Researcher: The target is an antibiotic biosynthesis monooxygenase from Epibacterium ulvae, and the binder is a nanobody.

Target: MTSAPDIRIFLTGYIDIPETLYATVMAALPTHVALTRAERGCLTFEVSEDNAVSGRLRVFEIFKDQTAFDAHQLRTQQSQWYQITREIPRHFQTAVGHPPETR

Starting design: QVQLVESGGGLVQAGGSLRLSCAASGITFSTYPMAWYRQDPGKQRALVARIESDGDTYYDDSVKGRFTISRDNAKNTVHLQMNSLKPEDTAVYYCNAVTKGTAQEYWGQGTQVTVSS

The two are predicted to dock like this:
């Protein structure tokens, strides 16, 4: 019979932090990373500064399944991270079972 | 070409120990999140342990306190020290690496761990 389908949720993308918010966002980032990595369904959560675009944070996330991803979104929306970053546009793509296509 | 090769699996009695190794080539290991997953037949691979690019480690509750993930960037290897093994730990264990930016994911071929009672 076939193997079980891969139901993991992948997210990739970036945000461009306005210069006026940069210090505040970067100060909040370690807590956001630690809390996300502690979530039961988080398989990987990486945020890094883009080498070529100043002020850009690249994001890569893998969650166990849709339920875990939805729980992460809910916790994030209630977090200090969201309060600080809510006006910053997200350039995110998601996919099930494989990383999203690069855009 | 990226290649991950696992070793160190085998048959062991309950209560015993094994040390799995994952050797990588074709990538610079130090900046990549790495993980060990295990898989029962017909099921999804389940995360056992991960080590993030900054060195943070996380463990599934079922192995916490018994398993230790570590990396040796000079040798481009990741290890899983498995102590106090239980029959429930019987599975194929896979090494996993994810590259920055594009979220490219790589898997090894797996190594069998069998824990007899």
């Amino acid at each position: 019979m076939t193997s079980a389908p891969d139901i993991r949720i992948f997210l990739t993308g970036y945000i461009d932090i306005p210069e006026t918010l940069y210090a505040t966002v970067m100060a909040a980032l370690p807590t956001h990373v630690a809390l996300t990595r502690a979530e039961r369904g988080c398989l990987t959560f990486e945020v890094s500064e883009d080498n070529a675009v100043s002020g850009r944070l690249r994001v890569f996330e893998i969650f166990k399944d849709q339920t875990a991803f939805d729980a992460h979104q809910l916790r994030t929306q209630q977090s200090q991270w969201y309060q600080i970053t809510r006006e910053i546009p997200r350039h995110f793509q998601t996919a099930v079972g494989h990383p999203p296509e690069t855009r | 070409q990226v290649q991950l090769v696992e070793s160190g699996g085998g048959l062991v009695q309950a209560g015993g120990s094994l040390r799995l190794s994952c050797a990588a080539s074709g990538i610079t290991f130090s900046t990549y999140p790495m993980a060990w997953y295990r898989q029962d037949p017909g099921k999804q691979r389940a995360l056992v342990a991960r080590i993030e690019s900054d060195g943070d480690t996380y463990y599934d509750d079922s192995v916490k306190g018994r398993f230790t993930i570590s990396r040796d960037n000079a040798k481009n290897t990741v290890h899983l020290q498995m102590n106090s093994l239980k029959p429930e730990d019987t599975a194929v264990y896979y090494c996993n690496a994810v590259t920055k930016g594009t979220a490219q994911e790589y898997w090894g071929q797996g190594t069998q761990v069998t824990v007899s009672s």

How do they fit together?

Modeller: All structures and binding effects here are predicted, not measured. Numbering is sequential along each chain rather than by an antibody scheme.

The binder lies across a patch made mostly of strands. In CDR2, its E52, D54 and D56 form salt bridges with the target's helical R37, while S53 hydrogen-bonds to target E46. In CDR3, V98 and A103 rest against target F60, and E105 pairs with target R8. The framework also contributes, with L47 against target L43.

Researcher: Take V98S, which replaces that valine on target F60.

Modeller: Predicted affinity is much lower, and no reliable binding arrangement emerges. Serine is smaller and polar, so it probably cannot replace the valine's hydrophobic contact with the ring.

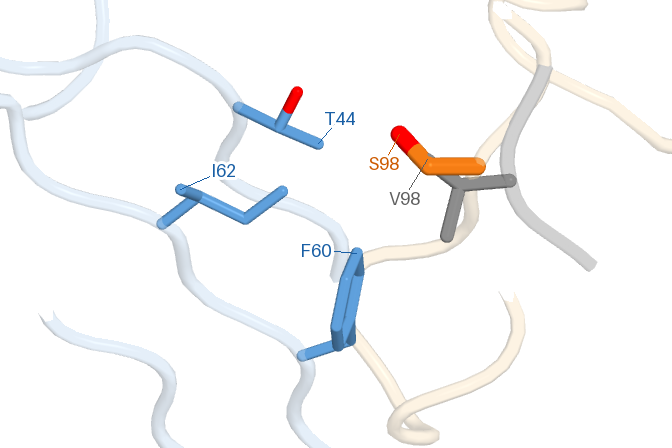
V98S is overlaid on the earlier pose near target T44, F60 and I62, with the old side chain gray, the new one orange and target residues blue. Here and below, any dashes link polar atoms that lie close in one sampled model; the text follows the consensus of the predictions, so the two can differ.

Researcher: What about E105R? The glutamate pairs with target R8 and lies against F10.

Modeller: It is predicted to weaken binding sharply, leaving the binder's placement uncertain. Reversing the charge likely turns attraction to R8 into repulsion.

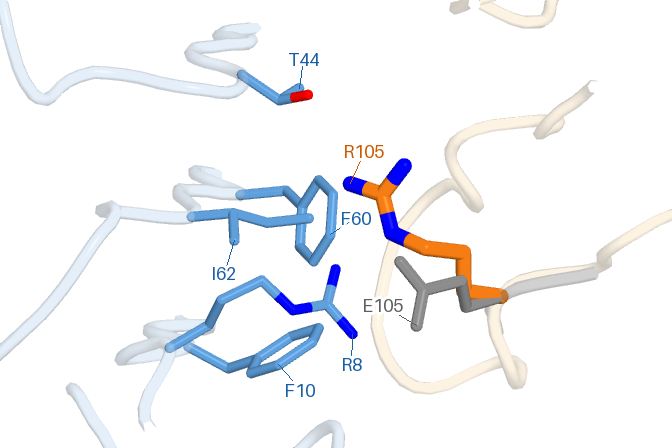
E105R is placed on the earlier pose beside target R8, F10 and F60.

Researcher: E52 pairs with target R37 and also sits near the negative target E46. What does E52H do?

Modeller: It comes out ahead in the prediction and becomes the working design. Histidine hydrogen-bonds to target R37 and the F45 backbone, and fits against R37, T44, F45 and E46. Binder D56 now leans on R37 too. The likely benefit is a closer fit without repulsion from E46, while the binder's aspartates still pair with the arginine.

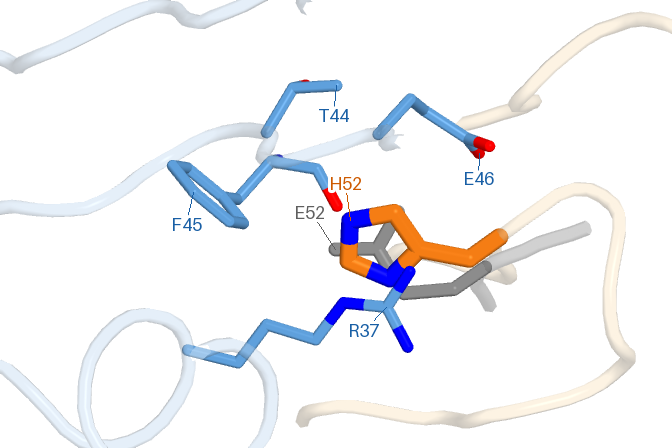
E52H is shown with target R37, T44, F45 and E46.

Researcher: And G101R/A103F? G101 has no steady contact, while A103 now touches target T12 and F60.

Modeller: Predicted affinity is essentially unchanged, so neither mutation is kept. R101's backbone hydrogen-bonds to target R58, and F103 adds contact with R58, but binder H52 loses target T44. These changes may offset each other.

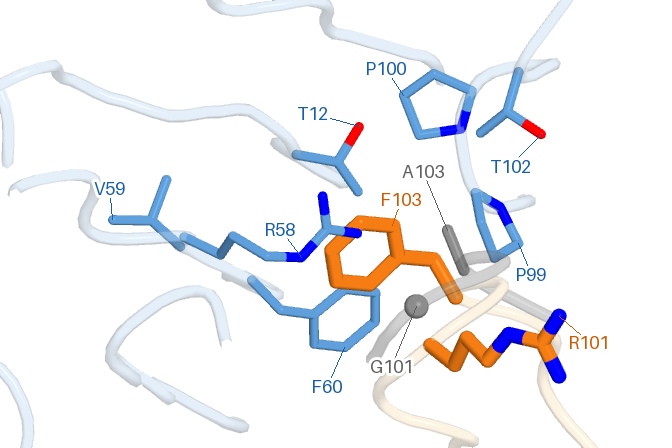
G101R/A103F appears with target T12, R58, V59 and F60.

Researcher: How about P33A/A103F? That changes the same alanine along with the CDR1 proline, which rests on target T44 and E46.

Modeller: The modelled interaction gets stronger, and both mutations join the working design. A33 retains contact with target E46, and F103 lies on T12, G13 and R58. Binder K100 gains a salt bridge to E46 and touches V47 and S48. A smaller residue at 33 may let CDR3 settle differently, though neither mutation is tested alone.

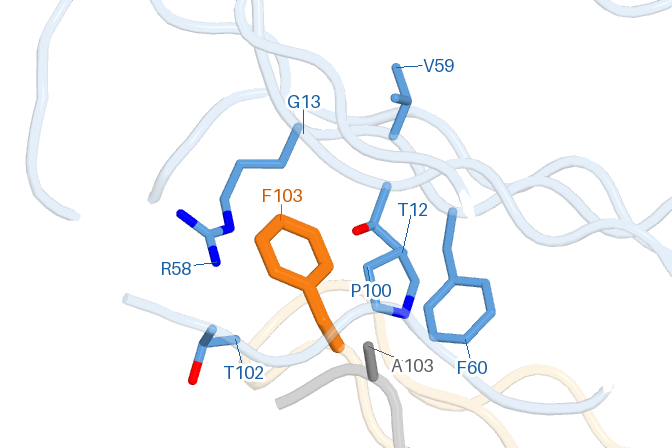
A103F is shown among target T12, G13, R58 and F60.

Researcher: Consider K100L/E105Q. Besides those contacts, K100 hydrogen-bonds to target S48 and, through its backbone, R58. E105 pairs with target R8 and touches F10 and P99.

Modeller: This variant falls far behind in the prediction, with no dependable pose. Both salt-bridging charges disappear, which may explain it, but their effects cannot be separated.

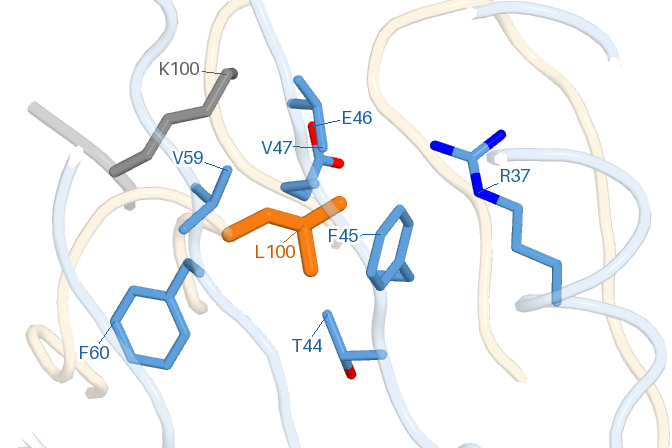
K100L is overlaid on the earlier pose near target E46, V47 and F60.

Researcher: What of K100P/G101R? It replaces the lysine paired with target E46, and a glycine whose backbone now bonds to target R58.

Modeller: Predicted affinity is higher, and the pair is carried forward. P100 nestles against target E46, V47, R58, V59 and F60. R101 hydrogen-bonds to target N51, and both backbones still bond to R58. Proline may steady the loop while adding close contact. The credit is shared, but the lysine's salt bridge appears dispensable in this setting.

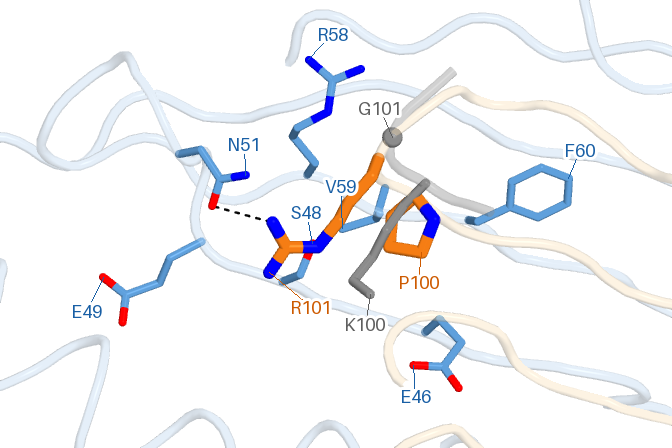
K100P/G101R is shown with target E46, N51, R58, V59 and F60.

Researcher: In F103H/E105F, the old residues are the ring on target T12, G13 and R58, and the glutamate paired with R8. How does it fare?

Modeller: The modelled interaction gets much weaker. H103 stays on target T12 and G13 and hydrogen-bonds to R58, while F105 touches F10, F60 and P99. However, the R8 salt bridge goes, as does the backbone bond from binder P100 to R58. The added aromatic contact apparently cannot make up for those losses.

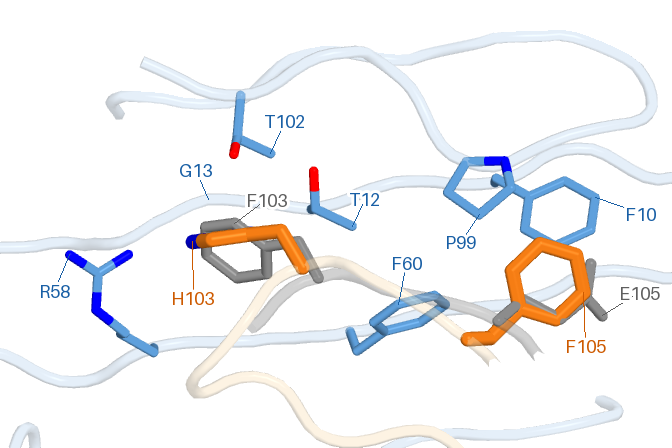
F103H/E105F appears with target F10, T12, G13, R58 and F60.

Researcher: And D54F/R101G? D54 pairs with target R37, and R101 bonds to target N51 and R58.

Modeller: It is predicted to weaken binding greatly, and the complex has no convincing arrangement. Earlier designs accommodate glycine at 101, so losing the aspartate's charge is a plausible cause. That remains uncertain, since binder P100 could change what its neighbor needs to be.

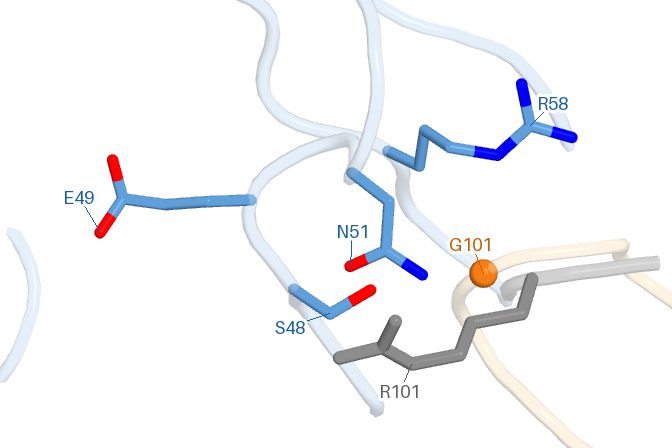
R101G is placed on the earlier pose near target S48, E49, N51 and R58.

Researcher: R50 hydrogen-bonds to the backbone of target C42 and L43 and rests on L43 and T44. What happens with R50Y?

Modeller: It comes out behind in the prediction. Tyrosine still touches L43 and T44 but makes neither backbone bond, and binder H52 loses its hold on target F45. Arginine's long reach and hydrogen-bond donors probably suit the backbone carbonyls here and help position CDR2.

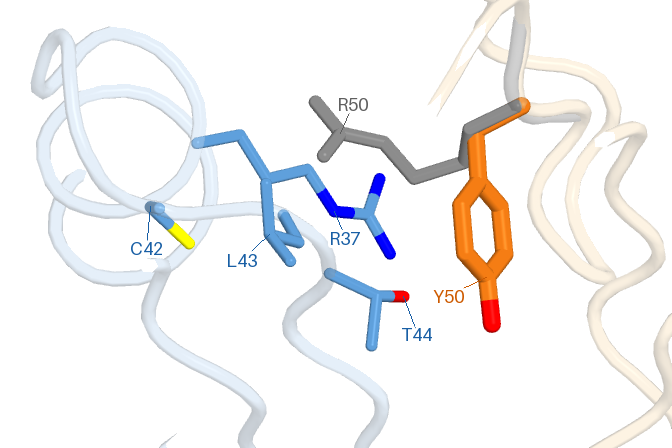
R50Y is shown beside target R37, C42, L43 and T44.

Researcher: What about A33Y/R101N? The alanine touches target E46, and the arginine reaches target N51.

Modeller: Predicted affinity drops a long way. Y33 hydrogen-bonds to target T44, and N101 keeps the backbone bond to R58 but loses N51. Hydrogen bonds from binder H52 to target R37 and from binder P100 to target R58 also vanish. The bulky tyrosine may displace neighboring loops, although the shorter asparagine could contribute.

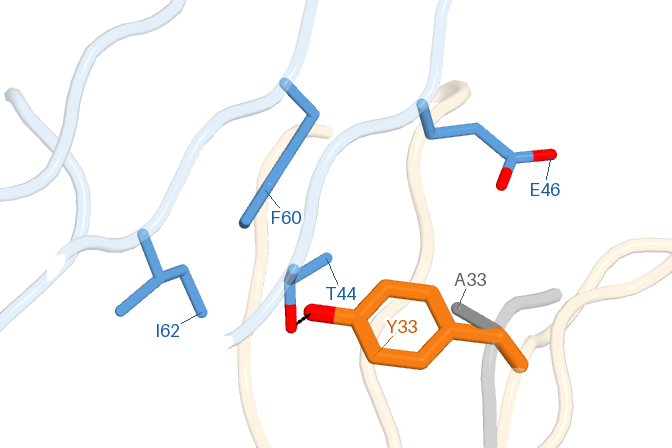
A33Y appears with target T44, E46, F60 and I62.

Researcher: Take H52L/P100F. The histidine bonds to target R37 and F45, and the proline sits against target E46, V47 and R58 through F60.

Modeller: The pair is predicted to weaken binding severely. L52 touches target R37 and T44, but its side chain cannot hydrogen-bond. F100 keeps the backbone bond to R58, yet lies against S48 instead of the proline's site. Either the lost polar contacts or a poorer fit could be responsible.

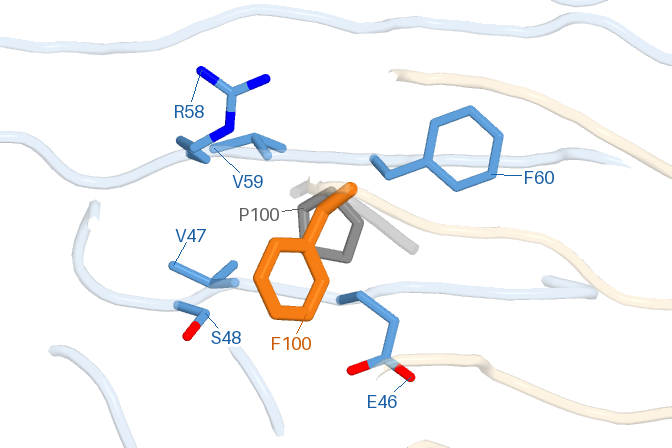
P100F is shown with target E46, V47, S48, R58 and F60.

Researcher: And F103L alone, replacing the ring on target T12, G13 and R58?

Modeller: It finishes far behind in the prediction. Leucine touches target F10, T12, F60, E61, I62 and P99, leaving G13 and R58. Elsewhere, binder Y37 loses a hydrogen bond to target R8, and A33 and H52 lose contacts. The branched side chain seems to favor a shifted pose at the expense of the wider interface.

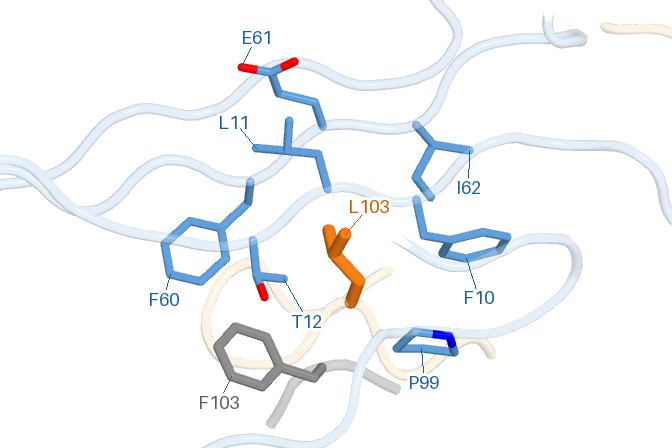
F103L is shown near target F10, T12, F60 and I62, with the old binder overlaid on the new pose.

Researcher: What does F103D do at that same spot?

Modeller: Predicted affinity is far lower, with no trustworthy placement. Although target R58 is nearby, aspartate probably pays too much for shedding water against this partly nonpolar surface.

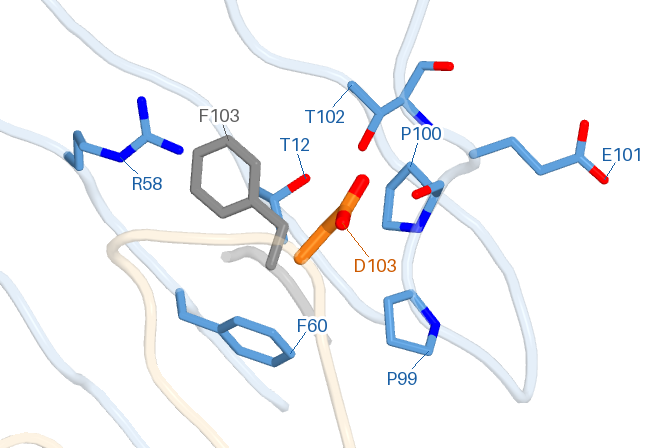
F103D is overlaid on the earlier pose near target T12, R58, F60 and P99.

Researcher: How about F29E/E105Q? F29 in CDR1 has no steady target contact, and E105 pairs with target R8.

Modeller: The modelled interaction weakens markedly, and the pose is unresolved. Glutamine lacks the charge to form that salt bridge. F29 may also support the binder's own loop, something the interface contacts cannot show.

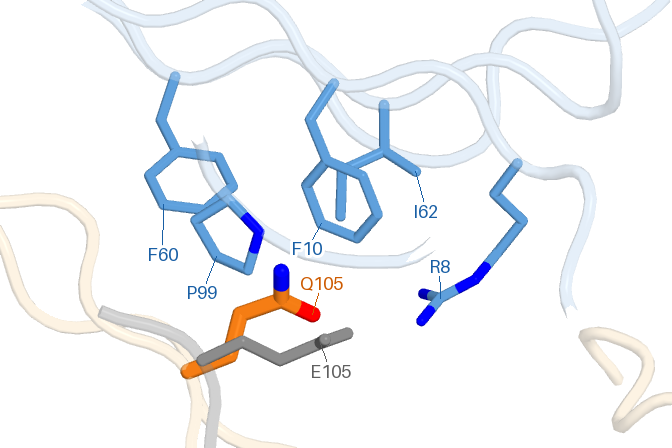
E105Q is placed on the earlier pose beside target R8, F10 and P99.

Researcher: And Q104E/E105D? Q104 only grazes target F60 and P99, while E105 meets R8, F10 and P99.

Modeller: Predicted affinity is lower. E104 remains peripheral, and D105 touches only target P99. Aspartate keeps the charge but appears too short to reach R8 or F10, though an effect from the added charge at 104 cannot be excluded.

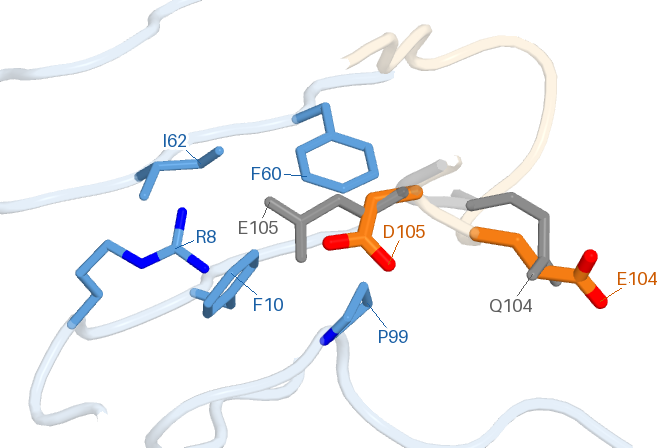
Q104E/E105D appears with target R8, F10, F60 and P99.

Researcher: Which design leads overall, and what does this target want?

Modeller: The best is P33A/E52H/K100P/G101R/A103F. It comes out far ahead of the start in the prediction, with a confidently modelled interface.

Final design: QVQLVESGGGLVQAGGSLRLSCAASGITFSTYAMAWYRQDPGKQRALVARIHSDGDTYYDDSVKGRFTISRDNAKNTVHLQMNSLKPEDTAVYYCNAVTPRTFQEYWGQGTQVTVSS

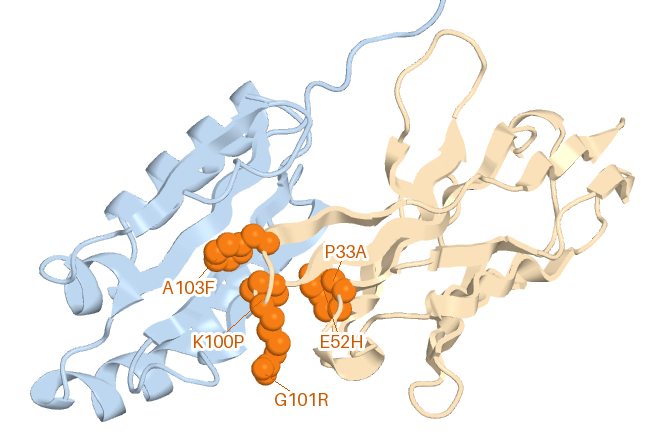
The whole final complex shows the target in pale blue, the binder in pale orange and the side chains changed from the start as orange spheres.

Modeller: Around CDR2, the predictions favor histidine at binder position 52, between target R37 and E46, and arginine at 50 for bonding to the target backbone. They retain D54 and D56 as partners for target R37, although neither is tested alone.

In CDR3, they favor hydrophobic V98 on target F60, phenylalanine at 103 against target T12, G13 and R58, and glutamate at 105, with both the charge and length to reach target R8. Compact P100 with R101 beside it, and a small residue at 33, are supported as parts of combined changes.

The predictions argue against serine at 98, tyrosine at 50, leucine or aspartate at 103, and reversing the charge at 105. Paired mutations also suggest avoiding bulky rings at 33 and 100, and neutral or shorter replacements for E105. Added local contacts tend not to help when they cost the hydrogen bonds and salt bridges that appear to hold the binder in place.